The target was S-adenosylmethionine decarboxylase proenzyme, the precursor of an enzyme in polyamine synthesis. Its site combined a helix, neighbouring strands and loops, and the C-terminal tail.

Target sequence: MHALGTHLLVELKDCQNERLNDVSFIRQAMLDAALEAKATIVDERFHEFSPFGVSGVVVIAESHLTIHTWPEYRYAAVDIFTCGDTLKPEVAALHLANSFLSKNPSIHEVKRGIIGIQNEKVPHKTTGTETENSPEEKGKTQSDERSKDFEVVY

Starting antibody Fv: VH: QVQLVQSGAEVKKPGASVKLSCKASGFLALFAIISWVRQAPGQGLEWMGEINIANGATNYAQKFQGRVTITADTSTSTAYMELSSLRSEDTAVYYCARRLQLRRRSDPSVIVYILDSWGQGTLVTVSS VL: DIQMTQSPSSLSASVGDKVTITCHASQGISSNLAWYQQKPGKAPKPLIYAASNLESGVPSRFSGGGSGADYTLTISSLQPEDFATYYCQQGYSDSSTFGQGTKVEIK

Heavy and light chain residues carry H: and L:, target residues have no prefix, and numbering is sequential along each chain. Every structure and binding outcome here is a prediction, with no affinity measurements behind it.

The first candidate changed L to P at position H:28 and R to H at H:104. The leucine had touched L8, E90, I107 and Y154, while the arginine met F150 and formed a salt bridge with D149. Predicted binding stayed about level, so neither edit was kept. In a shifted pose, proline lay against I107, E109 and Y154, and histidine retained only F150, suggesting the salt bridge was dispensable.

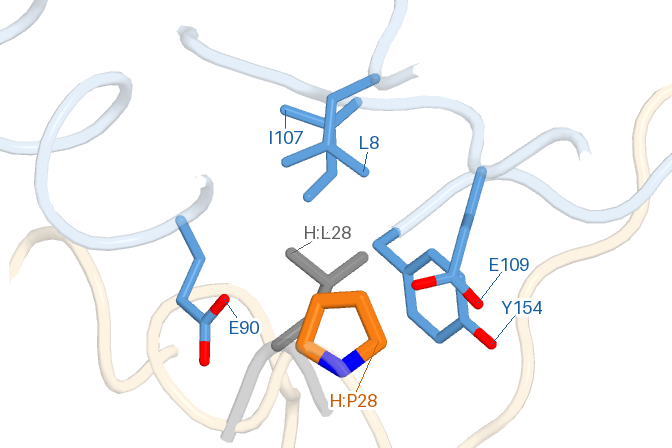
L to P at H:28 near L8, E90, I107, E109 and Y154, with old side chains gray, new ones orange and target residues blue. Throughout, dashed lines are the polar contacts of just the one model drawn; a bond that most other predictions lack is treated as absent in the text.

Next came F to L at H:31, Q to K at H:101 and N to T at L:53. The phenylalanine had rested on A93, L94, P105 and I107, the glutamine's backbone bonded to V153, and the asparagine touched F150. The set was predicted to be harmless, and the baseline stayed. Leucine traded A93 and P105 for E90 and Y154, threonine met R146, and lysine kept the backbone bond, which needs no particular side chain.

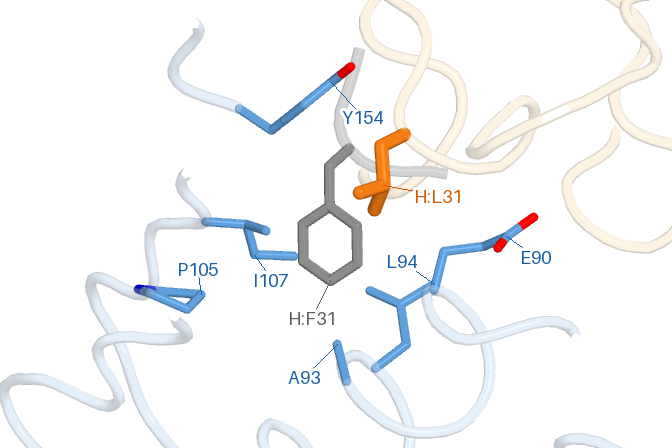
F to L at H:31, with E90, A93, L94, P105, I107 and Y154.

Another candidate combined L to G at H:30, N to M at L:53 and S to Y at L:56. These positions had contacted E90 and L94, F150, and the T141 and Q142 backbone, respectively. Little change in binding was expected, and nothing carried forward. Methionine still touched F150, but glycine only grazed L94 and tyrosine found no stable partner, so the lost contacts probably mattered little.

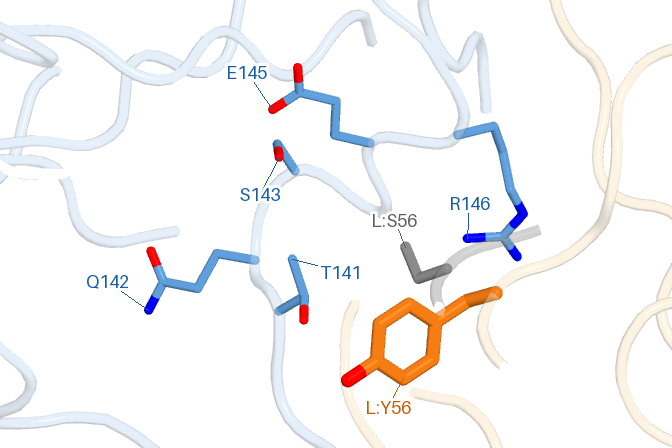
S to Y at L:56, with T141, Q142, S143, E145 and R146.

F to W at H:27 was paired with N to R at H:52. The phenylalanine had lain on T6, L8 and E109, and the asparagine had no regular partner. This candidate was predicted to bind far better and became the baseline. Tryptophan touched T6 and P89 and hydrogen-bonded to E109, which phenylalanine's ring cannot do. The long arginine reached the backbones of P105 and Y154. Either new anchor, or both, could explain the gain.

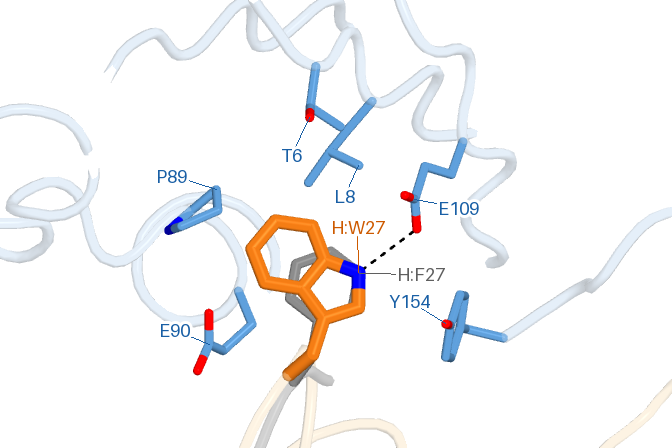
F to W at H:27, with T6, L8, P89, E90, E109 and Y154.

Then came A to I at H:54, where alanine had brushed L94, and L to K at H:102, where leucine sat among R146, F150 and V152. The pair was expected to hurt and was dropped. Isoleucine gained contact with L94 and P105, while lysine kept F150 and V152 but lost R146. A positive charge beside that arginine and two hydrophobic residues was the likelier problem.

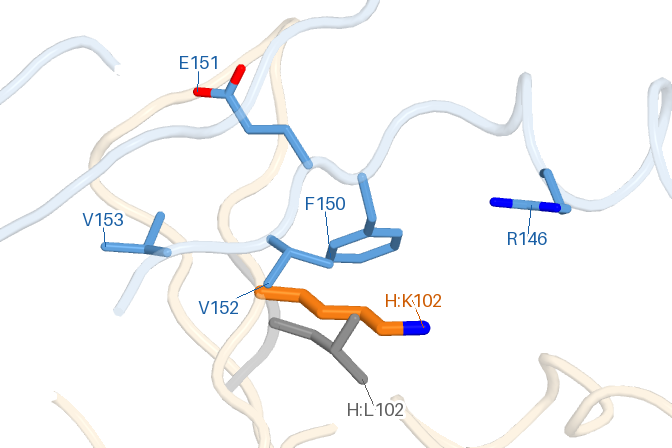
L to K at H:102, with R146, F150, E151, V152 and V153.

The following candidate made three edits: A to N at H:57, R to T at H:103 and R to K at H:104. The alanine had been free of the target. H:R103 had bonded to H108, touched V153 and held E151 through both backbone and salt bridge, while H:R104 touched F150. Together they were predicted to be helpful, giving a new baseline. Asparagine skimmed K103 and N104, threonine kept only the E151 backbone bond, and lysine stayed on F150. These contacts did not explain the improvement.

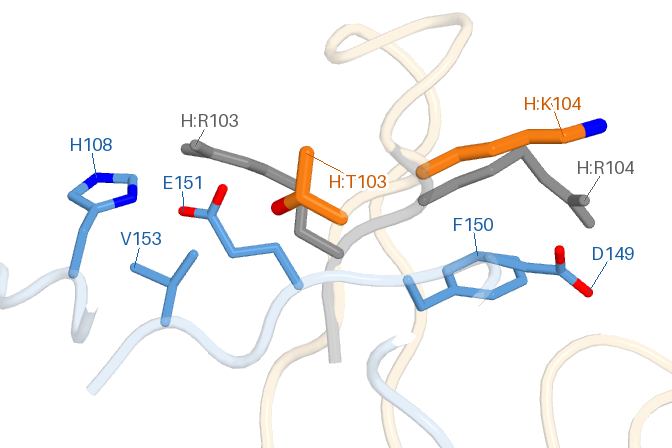
R to T at H:103 and R to K at H:104, with H108, D149, F150, E151 and V153.

W to F at H:27, R to D at H:52 and T to R at H:103 followed, at positions that had bonded to E109, the P105 and Y154 backbone, and the E151 backbone. Binding was predicted to be far worse, and the baseline stood. No reliable pose emerged. Since H:R103 had been tolerated earlier, suspicion fell on the other two edits.

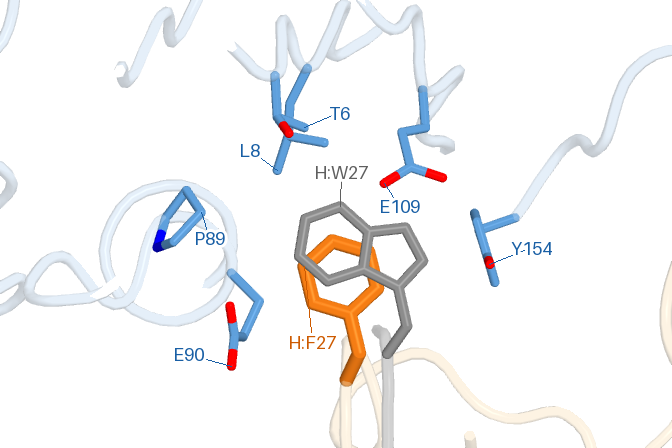
W to F at H:27, with T6, L8, P89, E90, E109 and Y154.

The same W to F at H:27 and R to D at H:52 were then tried with Q to K at H:101, whose glutamine had touched and backbone-bonded to V153. This too was expected to hurt greatly and was discarded. Lysine preserved both V153 contacts, but phenylalanine merely touched E109 and aspartate held nothing. Short and negative, aspartate is a poor partner for backbone carbonyls, though the two shared edits were never separated.

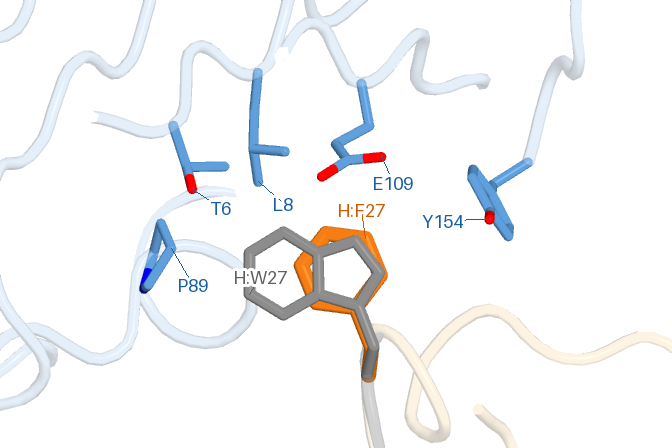
W to F at H:27, with T6, L8, P89, E109 and Y154.

A light chain candidate changed N to D at L:32, which had no lasting contact, and A to I at L:50, which touched F150. It was predicted to bind worse and was set aside. Aspartate remained unengaged. Isoleucine still met F150, but H:V112 and L:Y49 lost it, perhaps because the branched side chain crowded the ring out of place.

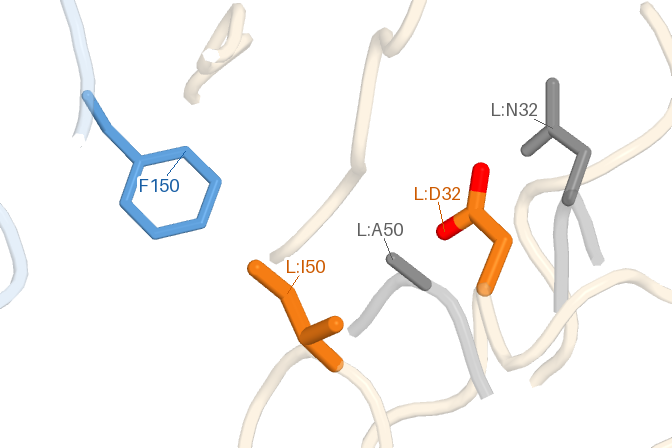
A to I at L:50 and N to D at L:32, with F150.

F to L at H:31, Q to K at H:101 and N to T at L:53 returned on the current baseline. Here the phenylalanine had covered E90, A93, L94, P105 and I107, the glutamine held V153, and the asparagine grazed F150. This time the trio was predicted to be harmful and was rejected. Leucine again left A93 and P105, and H:R52 lost both backbone bonds. The start had lacked those bonds, which may be why it tolerated the same edits.

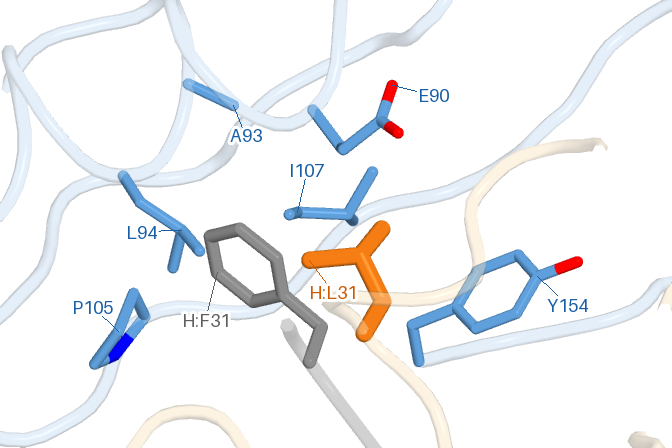
F to L at H:31, with E90, A93, L94, P105, I107 and Y154.

Next were L to I at H:28, F to Y at H:31 and N to A at H:55. The leucine had touched E90 and Y154, the phenylalanine filled its patch by the helix, and the asparagine bonded to the K103 backbone. Far worse binding was predicted, leaving the baseline unchanged. Without a dependable pose, a buried tyrosine hydroxyl, awkward branching and the lost hydrogen bond all remained possible causes.

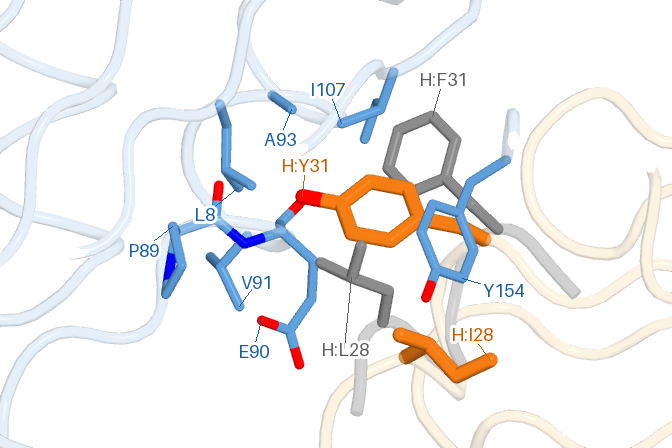
F to Y at H:31 and L to I at H:28, laid onto the earlier pose, with L8, P89, E90, V91, A93, I107 and Y154.

E to H at L:55 and S to N at L:56 replaced a salt bridge partner of R146 and a serine touching E145. The pair was expected to make little difference and was not adopted. Neither new residue held the target, and H:D116 also lost its bridge to R146, so these charge pairs apparently contributed little.

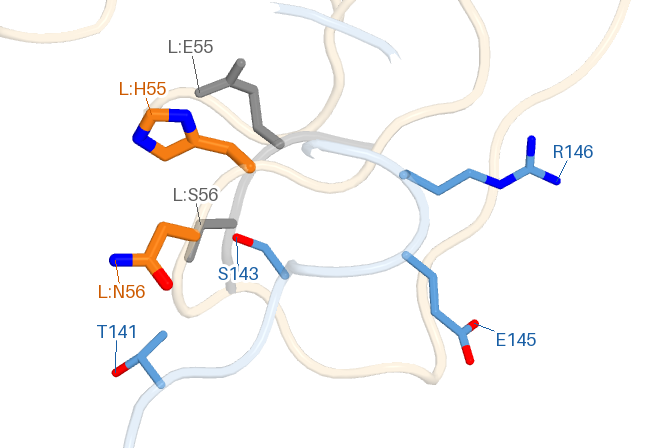
S to N at L:56 and E to H at L:55, with T141, S143, E145 and R146.

Another candidate changed L to F at H:28, L to R at H:30 and F to L at H:31. All three old residues had touched E90, with H:L28 also on Y154, H:L30 on V91 and L94, and H:F31 spanning A93 to I107. The edits were predicted to be harmful and were dropped. The new phenylalanine added L8, A93 and I107, but arginine scarcely reached L94 and leucine held only I107 and Y154. Moving the ring apparently failed to replace its hold on L94 and P105.

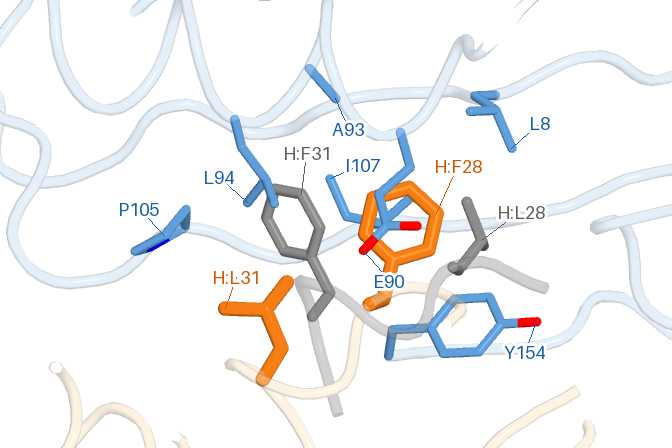
L to F at H:28 and F to L at H:31, with L8, E90, A93, L94, P105, I107 and Y154.

L to G at H:30 was then combined with A to I at H:54. The leucine had lain on E90, V91 and L94, and the alanine had just brushed L94. This was expected to help and became the baseline. Glycine largely withdrew, isoleucine settled on P105, H:W27 gained L8, and H:Q1 bonded to Q142 and D144. Each edit had appeared before in other company without a gain, so glycine may have made room for isoleucine.

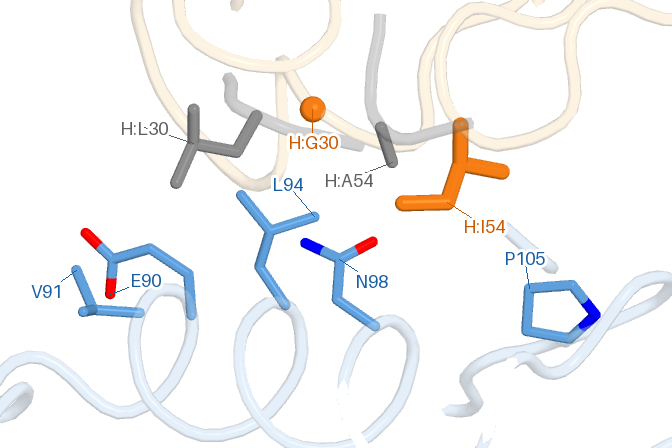
L to G at H:30 and A to I at H:54, with E90, V91, L94, N98 and P105.

That candidate was the best overall, predicted to bind far better than the start, with a confidently modelled interface. It carried H:W27, H:G30, H:R52, H:I54, H:N57, H:T103 and H:K104.

Final sequence: VH: QVQLVQSGAEVKKPGASVKLSCKASGWLAGFAIISWVRQAPGQGLEWMGEIRIINGNTNYAQKFQGRVTITADTSTSTAYMELSSLRSEDTAVYYCARRLQLTKRSDPSVIVYILDSWGQGTLVTVSS VL: DIQMTQSPSSLSASVGDKVTITCHASQGISSNLAWYQQKPGKAPKPLIYAASNLESGVPSRFSGGGSGADYTLTISSLQPEDFATYYCQQGYSDSSTFGQGTKVEIK

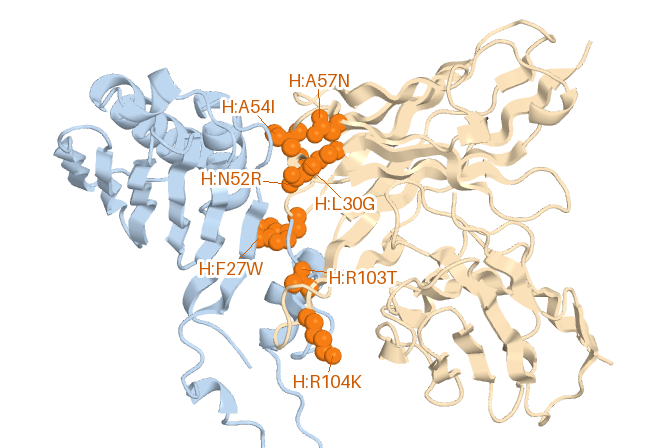
The final complex, with the target pale blue, the binder pale orange and side chains differing from the start as orange spheres.

For this target, the predictions favored tryptophan at H:27 to bond with E109, together with arginine at H:52 to reach the P105 and Y154 backbone. They favored phenylalanine at H:31 against A93, L94, P105 and I107, and isoleucine at H:54 paired with glycine at H:30. Along the tail, they favored backbone pairing through H:101, H:103 and H:105, with leucine at H:102 and a small residue at L:50 beside F150. Salt bridges to R146, D149 and E151 looked expendable. The combinations to avoid were those that removed the H:27 and H:52 anchors, replaced H:F31 once H:R52 was present, put lysine at H:102, or added bulk at L:50, although none of these edits was tested alone.